Target, a bacterial protein-tyrosine-phosphatase: MTRVLFLCTGNYFRSRFSEALFQHLISEDQADDSLEVASAGLKVTVDSGNVGPMAAEAITAVRERNIVIDPDLLAMPRQVEDADLRAADVVVAVDAAAHRPMVRERYPAWEDRIRFWAVKDLGEEEGGDPISQLDANVRELFEELNSAVPR

Starting design, a 76-residue minibinder: MTIKEAAEKVIEALRDAKARGEPPDKDAVRRLAGELKVAAVDDPETLQMIKRLFLFIEGDGFDEALDVLQDIARRH

The site on the target comprised a loop spanning V51 to A55, the following helix bearing A56, I59 and R63, and a second loop from I69 to M76. From the binder's helix 2, K37 hydrogen-bonded to target Y12 and the backbone of the first loop, V38 lay against target I59 and I69, and R30, R31 and E35 faced the second loop. Binder V41 rested on the target helix, while K51 and F54, in the binder's helix 3, met the first loop.

All structures and outcomes here were computed rather than measured, and real binding may differ. Each variant was made from, and compared with, the best design up to that point, called the baseline.

## Variant 1: L47Q

L47, in the binder's helix 3, only grazed target A56. By prediction, L47Q probably impaired binding, and it was dropped. Glutamine made no lasting contact with the target, although binder F54 gained one with target M76. Leucine may have supported the nonpolar edge of the interface in a way that an amide could not.

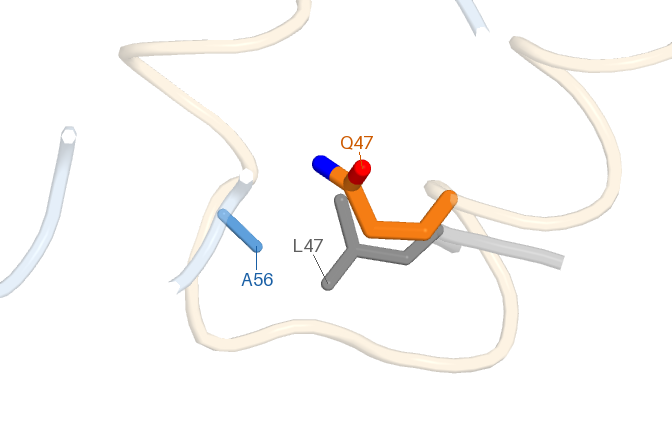
L47Q near target A56, with the old side chain in gray, the new one in orange and the target in blue. Only one of the repeated predictions is pictured each time, with dashes for its possible hydrogen bonds; the discussion ignores those that don't recur across predictions.

## Variant 2: E35P

Proline replaced E35, a helix 2 residue that rested against target L74. The predicted verdict on binding was neutral, so the baseline stood. Proline still touched L74, and binder V38 now reached it too. The glutamate's charge therefore seemed dispensable, though removing it in this way brought no clear benefit.

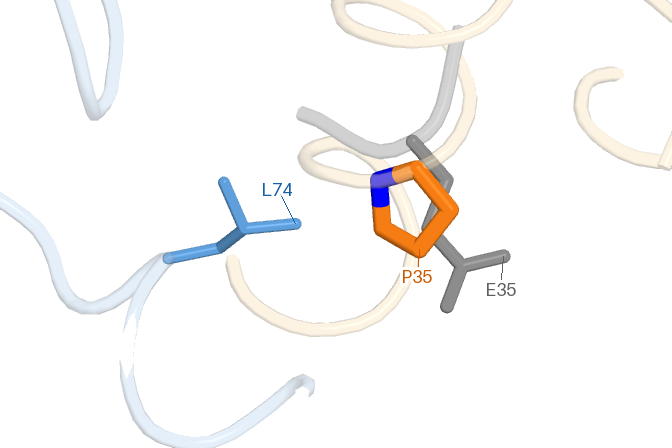
E35P beside target L74.

## Variant 3: K37G

K37G removed a helix 2 side chain that hydrogen-bonded to target Y12 and the backbone of V51 and M54, and also lay against I59. Against the baseline, it lost heavily on predicted binding and was discarded. The binder could no longer be placed reliably on the target. A lysine's ammonium group suits the exposed carbonyls of a loop, and this one probably anchored the complex, although glycine may also have weakened the helix.

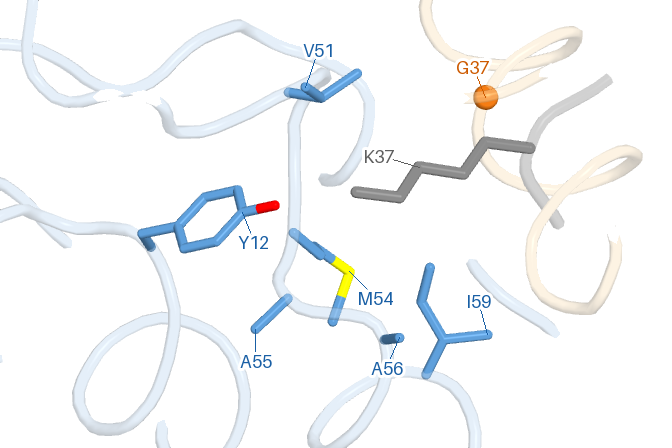
K37G with target Y12, V51, M54 and I59.

## Variant 4: F54M

The ring of binder F54, in helix 3, covered target V51, G52 and P53. F54M was predicted to render the binder far less potent at binding, and phenylalanine stayed. No dependable arrangement of the complex emerged. A flat ring can lie closely over a glycine-proline segment, and flexible methionine was perhaps a poor match for that shape despite being nonpolar.

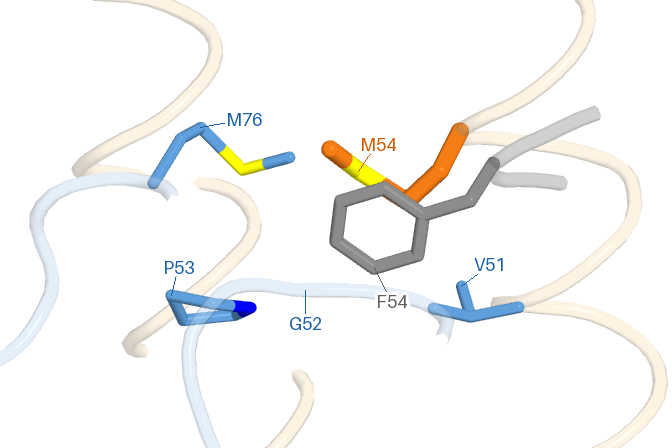
F54M with target V51, G52, P53 and M76.

## Variant 5: E58P

Further along helix 3, E58 made only glancing contact with target M76. Here E58P lowered computed binding and was not kept. Proline had no steady partner on the target, though binder V38 gained contact with target L74, and binder F54 with target M76. Since proline lacks the backbone NH that a helix uses, local distortion was a plausible cause.

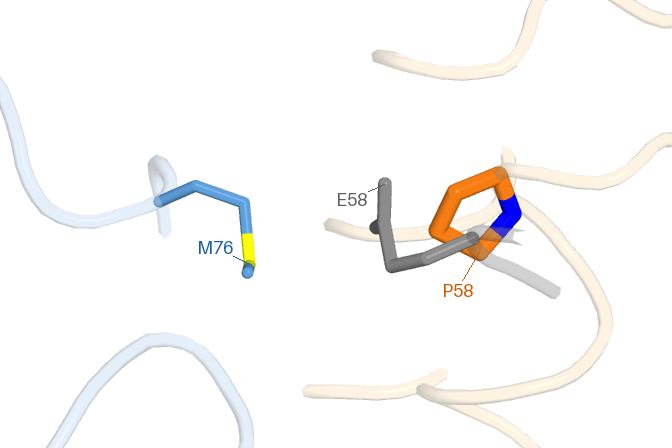
E58P near target M76.

## Variant 6: G34Y

G34Y put a large ring on helix 2 where glycine had just brushed target P53 and L74. The prediction flagged a possible large loss of affinity, and glycine was retained. The variant had no reliably modelled binding mode. The helix probably passed too close to the target at this point to leave room for tyrosine.

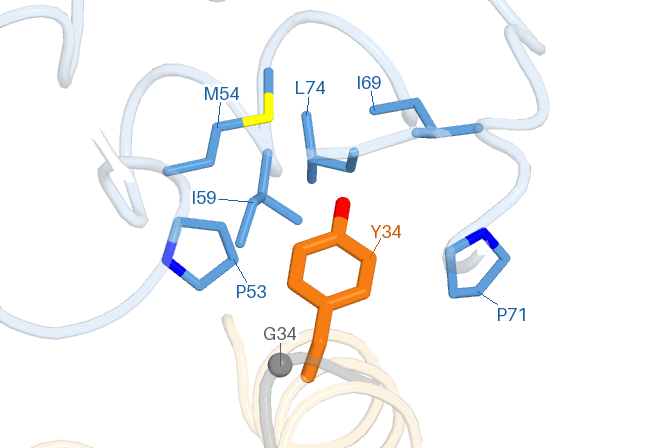
G34Y among target P53, M54, I59, I69, P71 and L74.

## Variant 7: E35M

Binder E35, still in contact with target L74 alone, was changed to methionine. E35M probably improved binding, as modelled, and entered the baseline. Methionine reached across target I69, D70, P71 and L74, and binder V38 also gained L74. Proline had removed the same charge without benefit, so the gain likely came from a long nonpolar chain that could follow the surface of this loop.

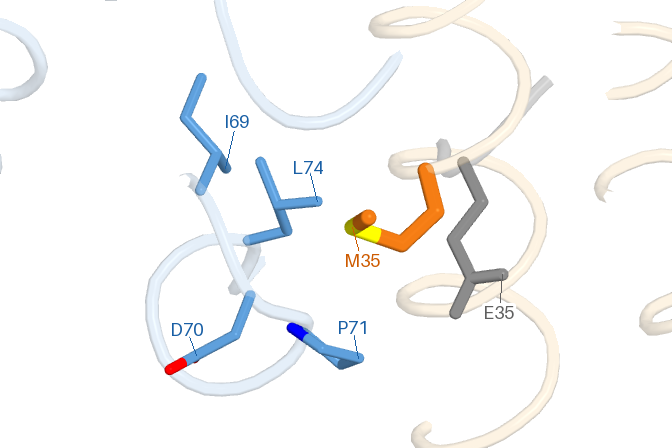
E35M with target I69, D70, P71 and L74.

## Variant 8: R30M

R30, in the binder's helix 2, leaned on target M76. For R30M the computed verdict was favorable, and the mutation joined E35M in the baseline. The new side chain met the same M76, so the contacts alone did not explain the gain. An uncharged residue may simply have been a better neighbor for the target's methionine.

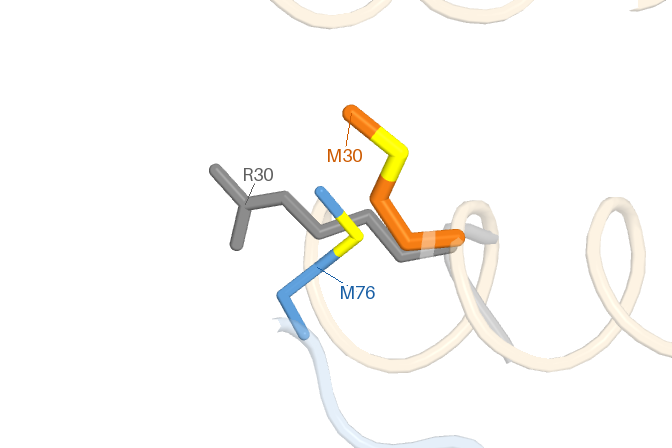
R30M beside target M76.

## Variant 9: E64D

E64D shortened an acidic side chain in helix 4 that had no persistent contact with the target. Against the baseline, it likely tied on predicted binding and was not adopted. Aspartate also stayed out of the interface, which was consistent with so conservative a mutation mattering little.

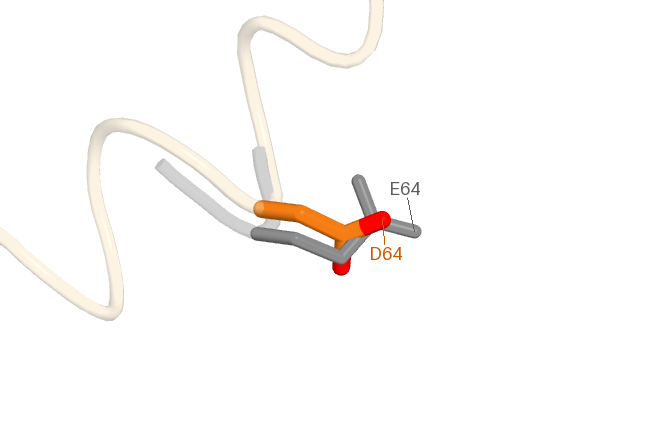
E64D, with no target residue near enough to be drawn.

## Variant 10: K37M

In the baseline, binder K37 held its hydrogen bonds to target Y12, V51 and M54 and touched A56 and I59. K37M left the modelled binder less potent at binding, so lysine remained. Methionine lay against target P53 and I59 without the hydrogen bonds. Binder M35 also lost target D70, while F54 gained target M76. The setback was milder than with glycine, suggesting that a long chain supplied part of lysine's contribution and the charged tip supplied more.

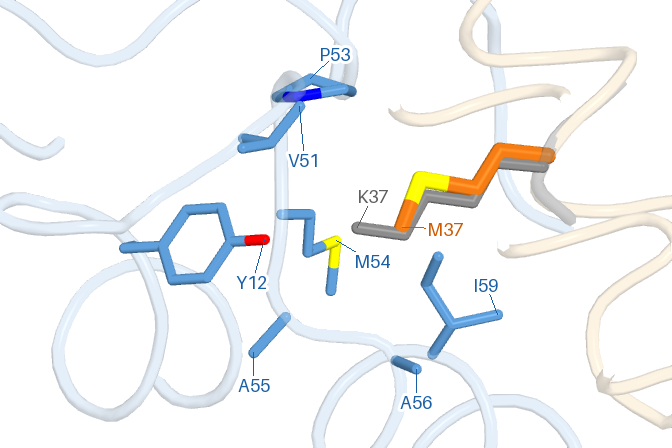
K37M with target Y12, V51, P53, M54 and I59.

## Variant 11: F54H

F54H placed a smaller, more polar ring where phenylalanine had spanned target V51, G52 and P53. Here the mutation sharply lowered predicted binding, and the baseline was unchanged. Histidine kept V51 and G52 but no longer reached P53. Losing the fit of ring against proline may have accounted for much of the cost.

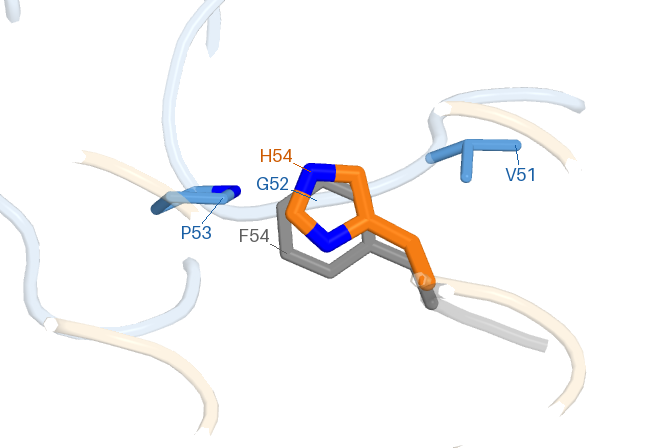
F54H with target V51, G52 and P53.

## Variant 12: A39K

Binder A39, in helix 2, lay at the very edge of contact with target R63. A39K was flagged for a possible loss of computed affinity and set aside. Lysine found no stable contact, binder M35 lost target D70, and binder K37 lost its hydrogen bond to the backbone of target V51. A positive charge near R63 may have been repelled, shifting the helix.

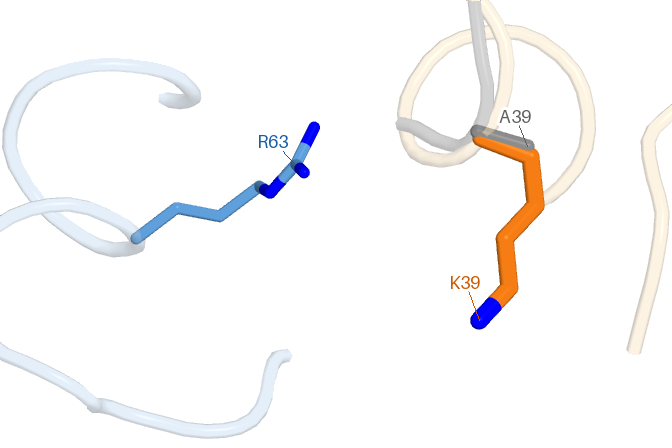
A39K near target R63.

## Variant 13: V41A

V41, in the loop after the binder's helix 2, nestled among target A56, I59 and R63. According to the prediction, V41A probably impaired binding severely, and valine was kept. Alanine touched only R63. Valine's branched side chain appeared necessary to cover the nonpolar patch formed by A56 and I59.

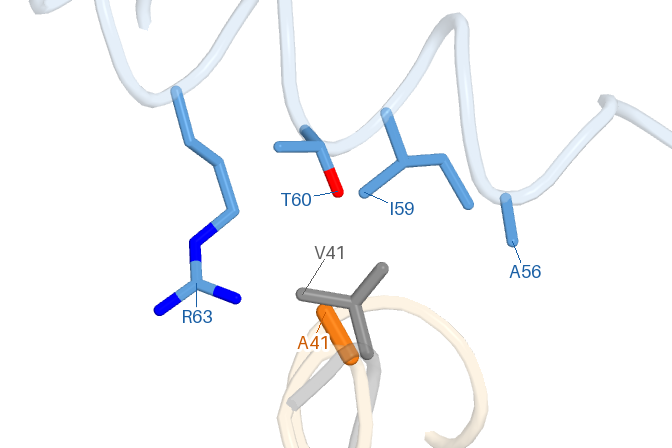
V41A with target A56, I59, T60 and R63.

## Variant 14: M30Q, I50V and F54H

M30Q, I50V and F54H were made together. Binder M30 had rested on target M76, I50 in helix 3 had no regular target contact, and F54 had covered target V51, G52 and P53. The predicted verdict on the combination was favorable, and all three mutations passed into the baseline.

Q30 kept the contact with M76, and V50 stayed clear of the target. H54 now reached P53 as well as V51 and G52, which it had not done as a lone mutation. The accompanying changes may have let the ring settle differently, but no single mutation could be credited, and the contacts did not explain the advantage over the previous baseline.

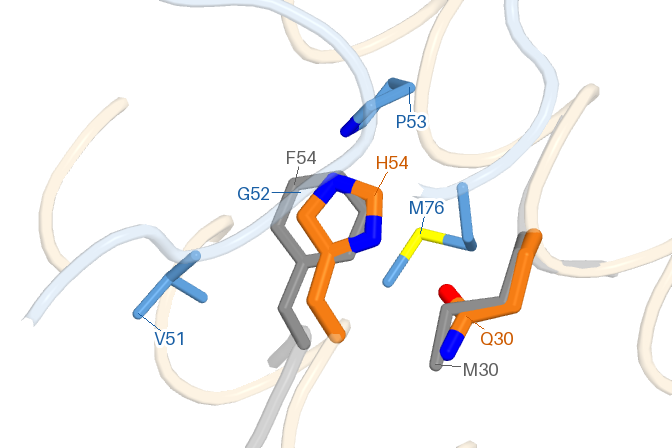
F54H and M30Q with target V51, G52, P53 and M76.

## Variant 15: V41M

V41M lengthened the binder side chain that sat among target A56, I59 and R63. Against the baseline, it likely lost on modelled binding and was not carried forward. Methionine kept A56 and I59 but gave up R63, and binder V38 lost target L74. Taken with the alanine result, this suggested a site sized for a compact, branched residue.

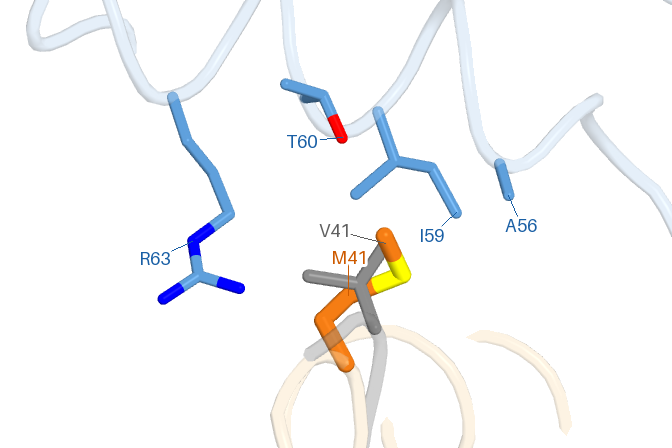
V41M with target A56, I59, T60 and R63.

## Variant 16: R31M

Binder R31, in helix 2, hydrogen-bonded to the backbone of target P71 and D72 and lay along P71 and A75. R31M was predicted to make the binder less potent at binding, and arginine stayed. Methionine retained only the contact with P71, while binder M35 lost target I69 and D70. The arginine's hydrogen bonds probably helped hold this loop against helix 2, which would explain why an exchange favored at position 30 was disfavored here.

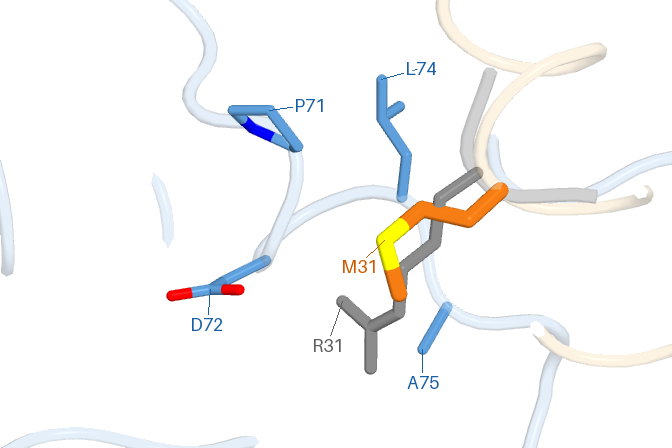
R31M with target P71, D72, L74 and A75.

## What the target favored

The best design was variant 14, which carried R30Q, E35M, I50V and F54H relative to the start. It was predicted to bind far better than the starting design, and its interface was modelled with confidence.

Final design: MTIKEAAEKVIEALRDAKARGEPPDKDAVQRLAGMLKVAAVDDPETLQMVKRLHLFIEGDGFDEALDVLQDIARRH

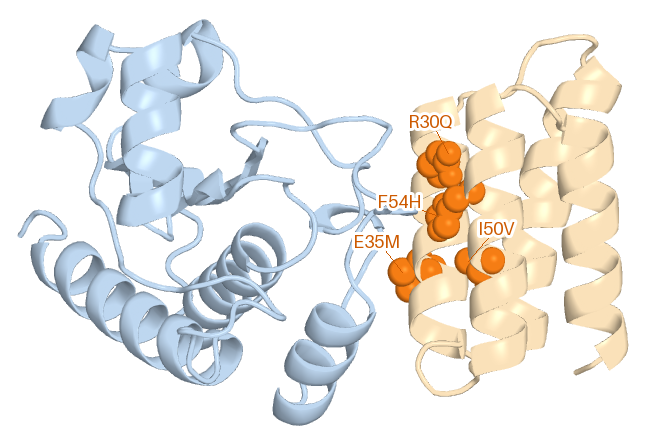
The final complex, with the target in pale blue, the binder in pale orange and the side chains that differ from the start as orange spheres.

The predictions favored long hydrogen-bond donors where the target exposed loop backbone: binder K37 for target V51 and M54, along with Y12, and binder R31 for target P71 and D72. Nearby, they favored nonpolar side chains of matched size, with a long methionine at binder position 35 along the I69 to L74 loop and a compact valine at 41 on the target helix. Binder V38, never mutated, lay against target I59, I69 and L74 and hydrogen-bonded through its backbone to R63. Binder K51 and L55, also untested, met target V51.

At binder position 54, the predictions preferred a ring that covered target V51, G52 and P53, which histidine did only in company with M30Q and I50V. The better designs had an uncharged residue at position 30, beside target M76. The changes to avoid, as computed, were a bulky ring at binder G34, loss of the donors at 31 or 37, shrinking or lengthening V41, methionine at 54, lysine at 39, glutamine at 47 and proline at 58.